# Side-chain requirements of a minibinder against a Tepidiforma protein

The target is the protein associated with RNAse G/E from Tepidiforma.

Target sequence: MLNPVLVRKLKYDGSLRSAWPGDLIDARGDDWLIVFHDPERHQKQPPEPGEPRGFGIHTIGLREPLTVLHWFDELGRFLEAKCDAALPAALAGRTIDFVDLDLDVIVLPGGHHYIRDRDVFEARAAAMGYPHDVRRAAWCGILHALRMVRRGRFPFDGTPEALLGRELAARGPL

Starting binder sequence: MELTEKDIKILSKRLADFIEENKGTENFTKEDIKDTYEELVDIYSYFKEKGEEQDFISLLKGY

Here is the predicted structure of the unmutated complex.
Amino acid sequence: MLNPVLVRKLKYDGSLRSAWPGDLIDARGDDWLIVFHDPERHQKQPPEPGEPRGFGIHTIGLREPLTVLHWFDELGRFLEAKCDAALPAALAGRTIDFVDLDLDVIVLPGGHHYIRDRDVFEARAAAMGYPHDVRRAAWCGILHALRMVRRGRFPFDGTPEALLGRELAARGPL
Amino acid sequence: MELTEKDIKILSKRLADFIEENKGTENFTKEDIKDTYEELVDIYSYFKEKGEEQDFISLLKGY
Repeated sequence: MLNPVLVRKLKYDGSLRSAWPGDLIDARGDDWLIVFHDPERHQKQPPEPGEPRGFGIHTIGLREPLTVLHWFDELGRFLEAKCDAALPAALAGRTIDFVDLDLDVIVLPGGHHYIRDRDVFEARAAAMGYPHDVRRAAWCGILHALRMVRRGRFPFDGTPEALLGRELAARGPL
Repeated sequence: MELTEKDIKILSKRLADFIEENKGTENFTKEDIKDTYEELVDIYSYFKEKGEEQDFISLLKGY
């Protein structure tokens, strides 16, 4: 059963960075929505430079200042995860909006990870006037992501891999 | 940037909490402890260079 949604990534000033169709495939209480992005059915507009090509499992925070995107290649092999510091997302109808706050953590196969774009964050915070509590929320999201990765907790507990496997099996033989 | 004894105490306490939280997990190693400490030092130093180390300390209490 398909449950189509549109995931919109916004900048703090309200401008739209991208719109990405997907299927809402799971939820974890009131805290997380999980969206599947199929490269053949769900084209991001506009695509972001340097992003991997493949399937996406998007774990979107409704209460935490964090949204995590797991990328998989066309064979379903994990490529990387991008943990975005973001304001908690809002679901309205079939649209999911989250405000990107620039900082991210990249997670590679084997659990190797690093924080990225601190200089971009500082420049954007100054240019768009991030108040203190928004800057704090961004770092709160990053610290939460680091803790999840190191503890092997959801969504770094194998859940995105299992959900992808379920979605690929539903499409027929791989 | 050079860390004071107070800075080291704060980071060591968070590291000790991390060790306790991860006690008994399959992938928890001495290298993970070292990497976690180095990560905390890096982030703390970032805040300290900006004069904002108290914000980081506050965030650590939340995690």

All structures here are models, and every effect on binding is predicted from them rather than measured.

## The second helix near target R150

The first variant carries the binder edit D35H and scores far below its parent, the starting design. In the parent, D35 lies in the second helix and forms a backbone hydrogen bond with target R150. With histidine there, the binder cannot be placed reliably on the target.

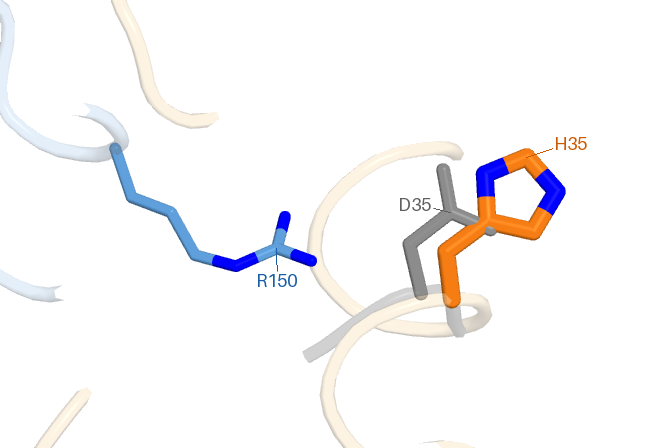
D35H overlaid on the parent's pose near target R150, with the old side chain in gray, the new one in orange and the target in blue. Dashes in these pictures mark polar contacts in a single prediction; the text follows the consensus of the predictions, so the two can differ.

With D35Q, predicted binding is also much weaker, and the pose is again uncertain. A backbone bond alone does not explain this sensitivity, but both replacements remove a negative charge near an arginine, which suggests that the charge matters. D35 is retained.

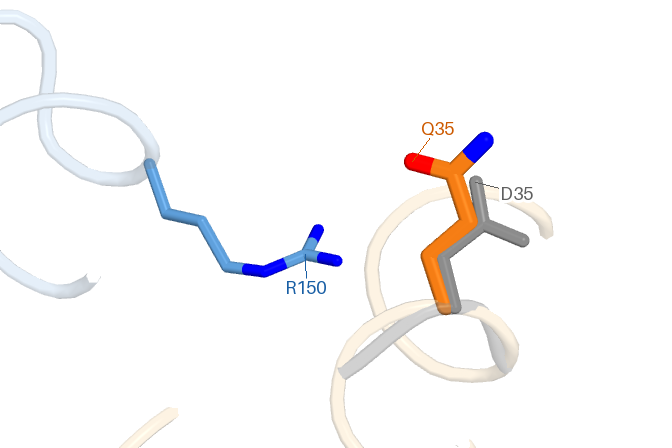
D35Q overlaid on the parent's pose, with target R150.

## Along the target surface from R136 to R150

L60S, in the binder's third helix, comes out ahead in the prediction and becomes the parent. The leucine has no consistent partner on the target, and the serine only grazes target L143. The larger changes lie elsewhere: binder D55 gains a salt bridge to target R136, binder G62 gains a backbone hydrogen bond to target R151, and binder I43 meets target L143 as binder F56 leaves it. The smaller side chain may let the binder settle differently.

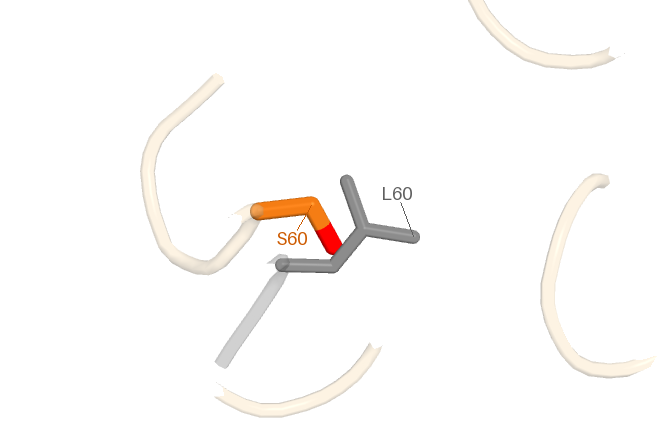
L60S, with no target residue near enough to be drawn.

L59I leaves predicted binding essentially unchanged, so the parent keeps its leucine. L59 rests against target R136, C140 and L143 and forms a backbone hydrogen bond with target R147. Isoleucine preserves the packing and adds target W139, while the R147 bond and the contact between binder I43 and target L143 disappear. The site appears to accept either of these equally sized hydrophobic side chains.

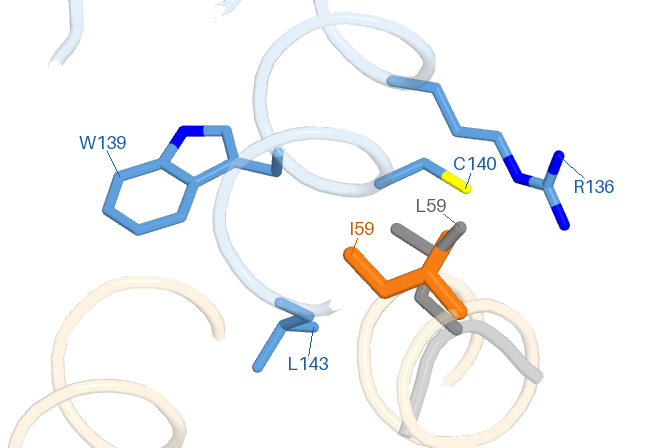
L59I among target R136, W139, C140 and L143.

In the binder's second helix, T36Q scores about level with the parent and is not carried forward. Threonine hydrogen-bonds to target R150, and the longer glutamine keeps that bond while also lying against the arginine. Losses elsewhere may offset the added contact: binder F18 no longer rests on target R150, binder Y63 loses its hydrogen bond to that residue, and binder G62 loses its backbone bond to target R151.

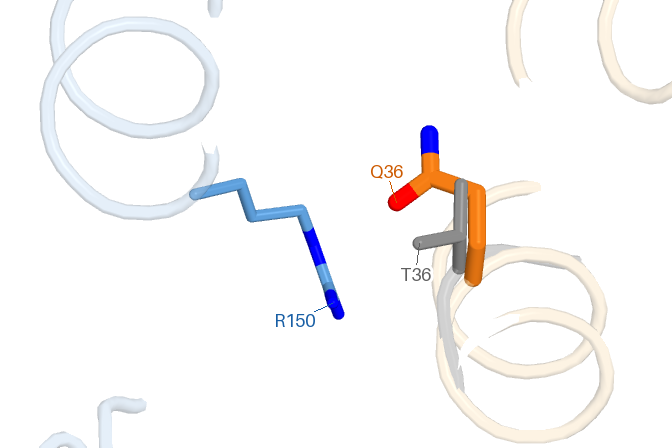
T36Q beside target R150.

Back in the third helix, L59H falls far behind in the prediction and is discarded. The variant yields no dependable pose, so its contacts cannot be compared with those of leucine. A flat, polar imidazole ring is plausibly a poor match for the largely nonpolar patch around target C140 and L143.

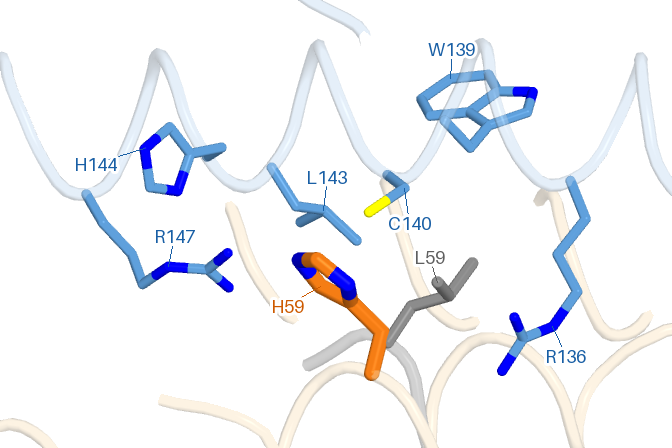
L59H overlaid on the parent's pose, with target R136, W139, C140, L143, H144 and R147.

Predicted binding is much weaker with D55Q. The parent's aspartate, one turn before L59, hydrogen-bonds to target H132 and lies against target R136, with which it forms a salt bridge. Glutamine is longer and neutral, so it cannot supply that charge pairing, which may be why the model finds no secure placement. D55 stays.

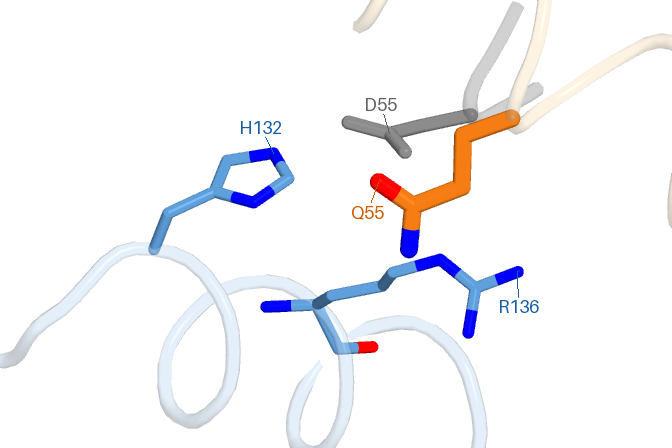
D55Q overlaid on the parent's pose, with target H132 and R136.

The S60E variant scores far below the parent, which keeps its serine. Serine makes only a glancing contact with target L143, and the glutamate variant has no trustworthy pose, so direct contacts explain little. Since serine fares better than both leucine and glutamate, small size may be what this position needs.

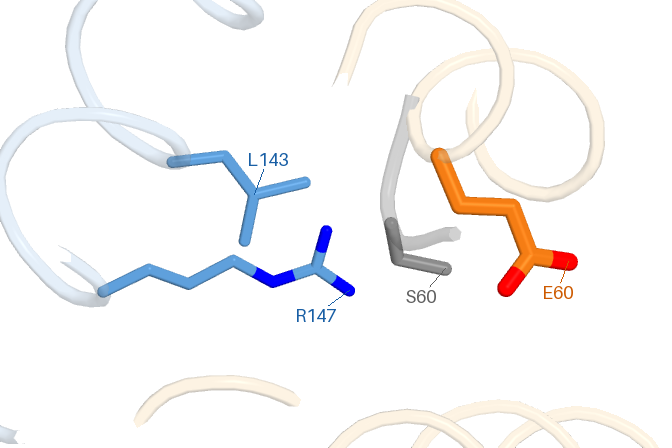
S60E with target L143 and R147.

S58E gives stronger predicted binding, and this variant becomes the parent, carrying L60S with it. Binder S58, in the third helix, hydrogen-bonds to target R136, whereas glutamate forms a salt bridge with the same residue. The gain probably comes from offering the positively charged arginine another carboxylate alongside that of binder D55.

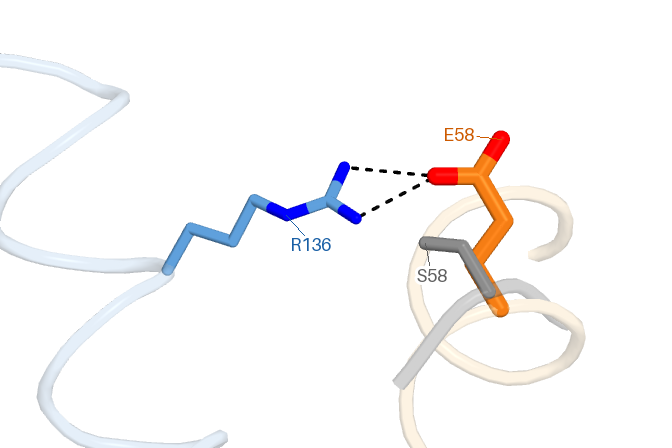
S58E beside target R136.

## Around target W139 and the binder's C-terminus

I43W, in the second helix, comes out far behind in the prediction. The parent's isoleucine sits against a hydrophobic cluster of target I115, W139 and L143, while the tryptophan variant cannot be positioned with confidence. Tryptophan is hydrophobic too, so the likely difficulty is fitting its bulky ring into this space. I43 is kept.

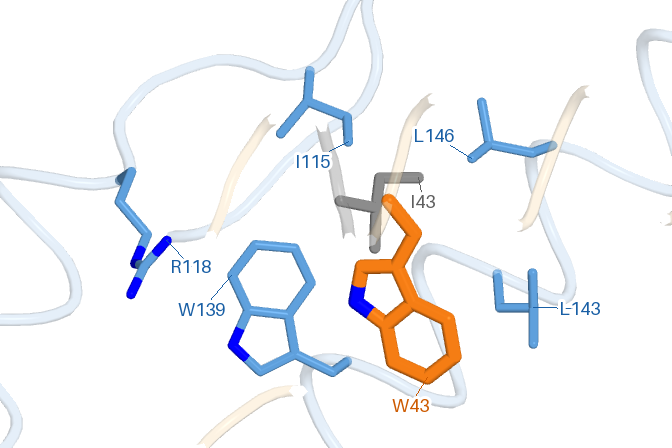
I43W overlaid on the parent's pose, with target I115, R118, W139, L143 and L146.

A turn further along, Y46I scores below the parent and is set aside. Tyrosine hydrogen-bonds to target E122 and leans on target W139. Isoleucine still touches W139 and also meets target R118, but it cannot form the hydrogen bond. Nearby salt bridges shift as well: target R118 pairs with binder E49 in place of D42, and binder E52 pairs with target R135. These new contacts apparently do not make up for the tyrosine.

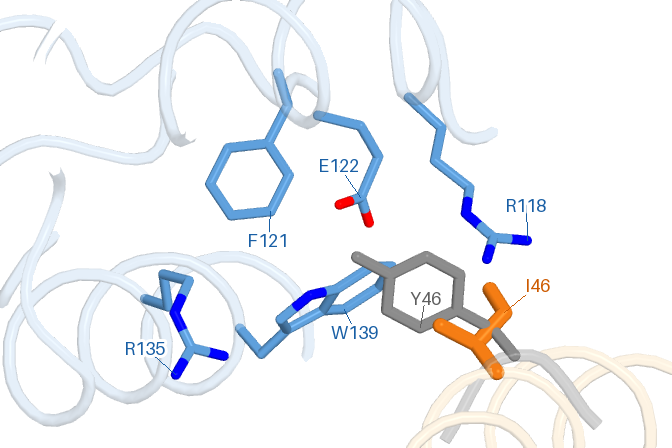
Y46I with target R118, F121, E122, R135 and W139.

With Y63Q, at the binder's C-terminus, predicted binding is weaker. The tyrosine spreads across target L143, L146 and R150, hydrogen-bonds to R150 and forms a backbone hydrogen bond with target R151. Glutamine merely brushes target R147, and neighboring binder G62 loses its own bond to R151. The aromatic side chain seems to anchor this terminal loop, and it remains in the parent.

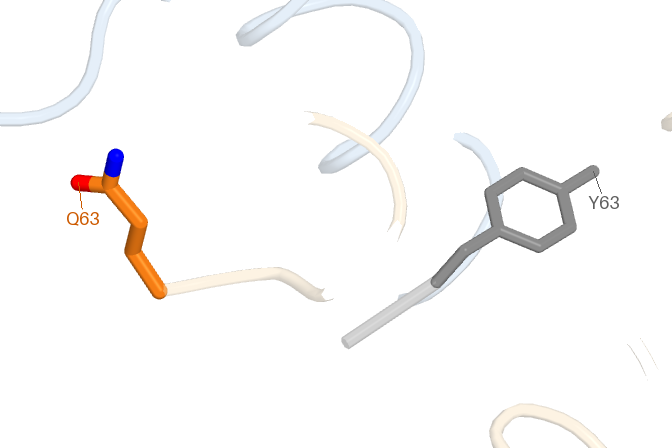
Y63Q, with the parent overlaid on the variant's pose and no target residue close enough to be drawn.

L59T puts the design far behind its parent in the prediction, so leucine stays. Threonine still contacts target W139, C140 and L143, but lacks leucine's packing against target R136 and its backbone bond with target R147. Binder G62 also loses its bond to target R151, and binder Y63 its packing on target R150. Isoleucine shares threonine's branching and is tolerated, so the likelier faults are smaller size and a polar hydroxyl.

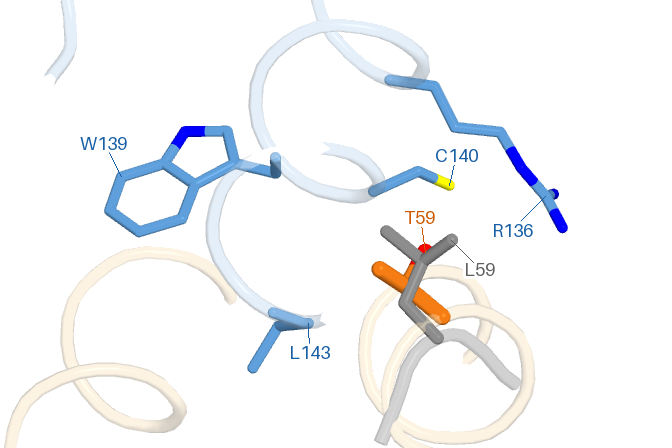
L59T among target R136, W139, C140 and L143.

Y46F scores far below the parent and is dropped. The edit removes only the hydroxyl that bonds to target E122, yet no reliable pose remains. Both replacements at this position lack that group and both fall behind, which suggests that the hydrogen bond is important. The contacts do not explain why phenylalanine fares worse than isoleucine.

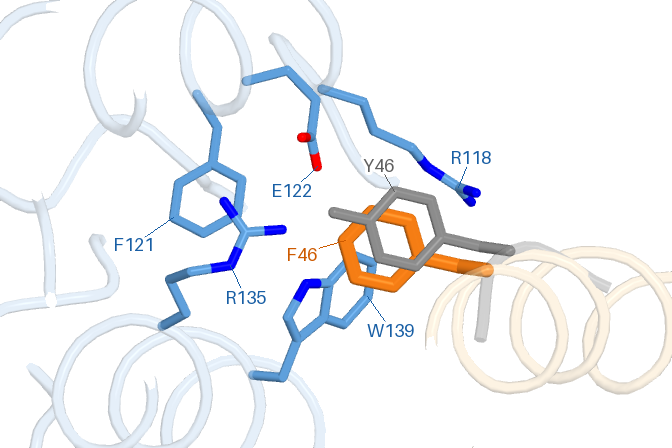
Y46F overlaid on the parent's pose, with target R118, F121, E122, R135 and W139.

## Contacts with target R150 and R136

Predicted binding is stronger with T36Y, which joins L60S and S58E in the parent. Threonine, in the second helix, both hydrogen-bonds to target R150 and rests against it, whereas tyrosine keeps only the packing. An aromatic ring may offer the arginine a broader surface than threonine or glutamine does. Binder E52 also gains a salt bridge to target R135 while binder I43 loses touch with target L143, so the effect may not be purely local.

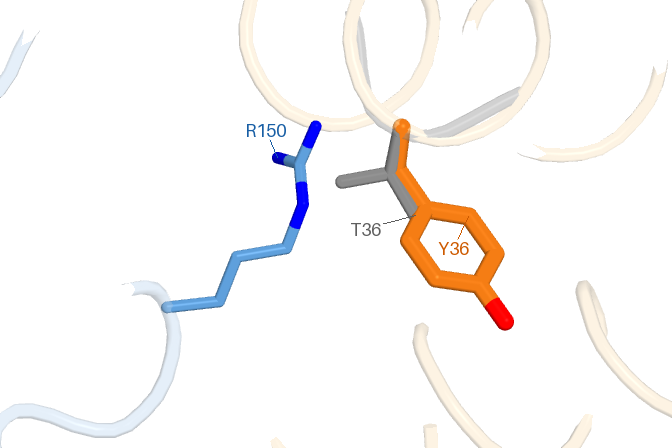
T36Y beside target R150.

D55T comes out behind in the prediction, and the aspartate is retained. Threonine still lies against target R136 but loses the salt bridge to it, as well as the hydrogen bond to target H132. Elsewhere, binder Y46 no longer packs against target E122, nor binder L59 against target W139, and binder E52 loses its bridge to target R135. Together with D55Q, this points to a need for negative charge here.

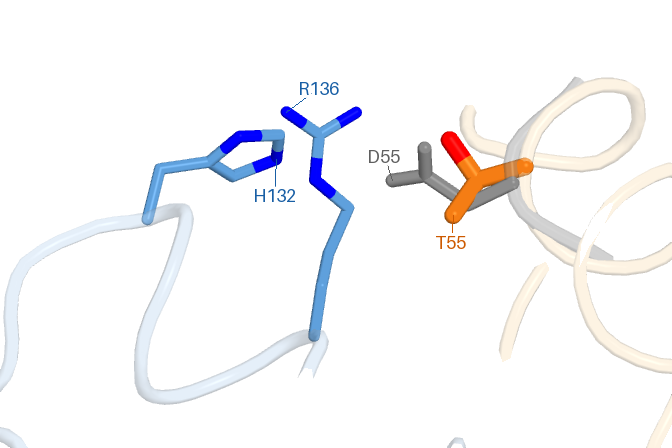
D55T with target H132 and R136.

## What the predictions favor

The best design carries T36Y, S58E and L60S. It scores far above the starting design, and its interface is predicted with confidence.

Final binder sequence: MELTEKDIKILSKRLADFIEENKGTENFTKEDIKDYYEELVDIYSYFKEKGEEQDFIELSKGY

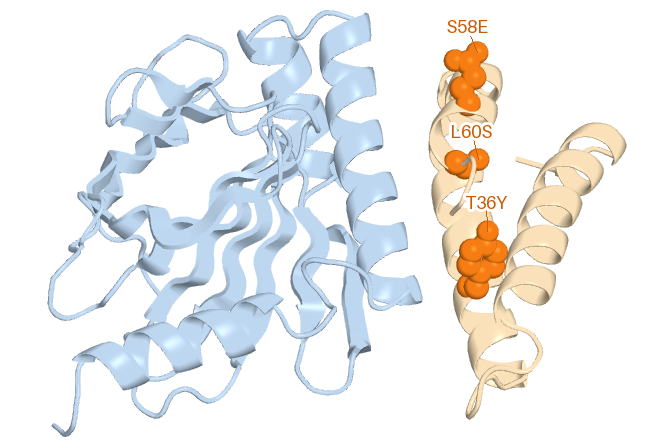
The final complex, with the target in pale blue, the binder in pale orange and the side chains changed by T36Y, S58E and L60S as orange spheres.

The predictions favor medium-sized aliphatic side chains against the nonpolar surface around target W139: isoleucine at binder position 43, and leucine or isoleucine at 59. Around this core, the target's arginines call for acidic partners. Binder D55 and E58 pair with target R136, and binder D35 is preferred to either replacement tried. Binder E21, E39, D42 and E52 also form modelled salt bridges, although no edit tests them.

Tyrosine is favored at binder position 46, where its hydroxyl reaches target E122, and at 36 and 63, where it lies against target R150. Position 60 does best with a small serine. The changes to avoid, according to the predictions, are a bulky ring at 43, polar residues at 59, glutamate at 60, loss of charge at 35 or 55, and loss of the tyrosine at 46 or 63.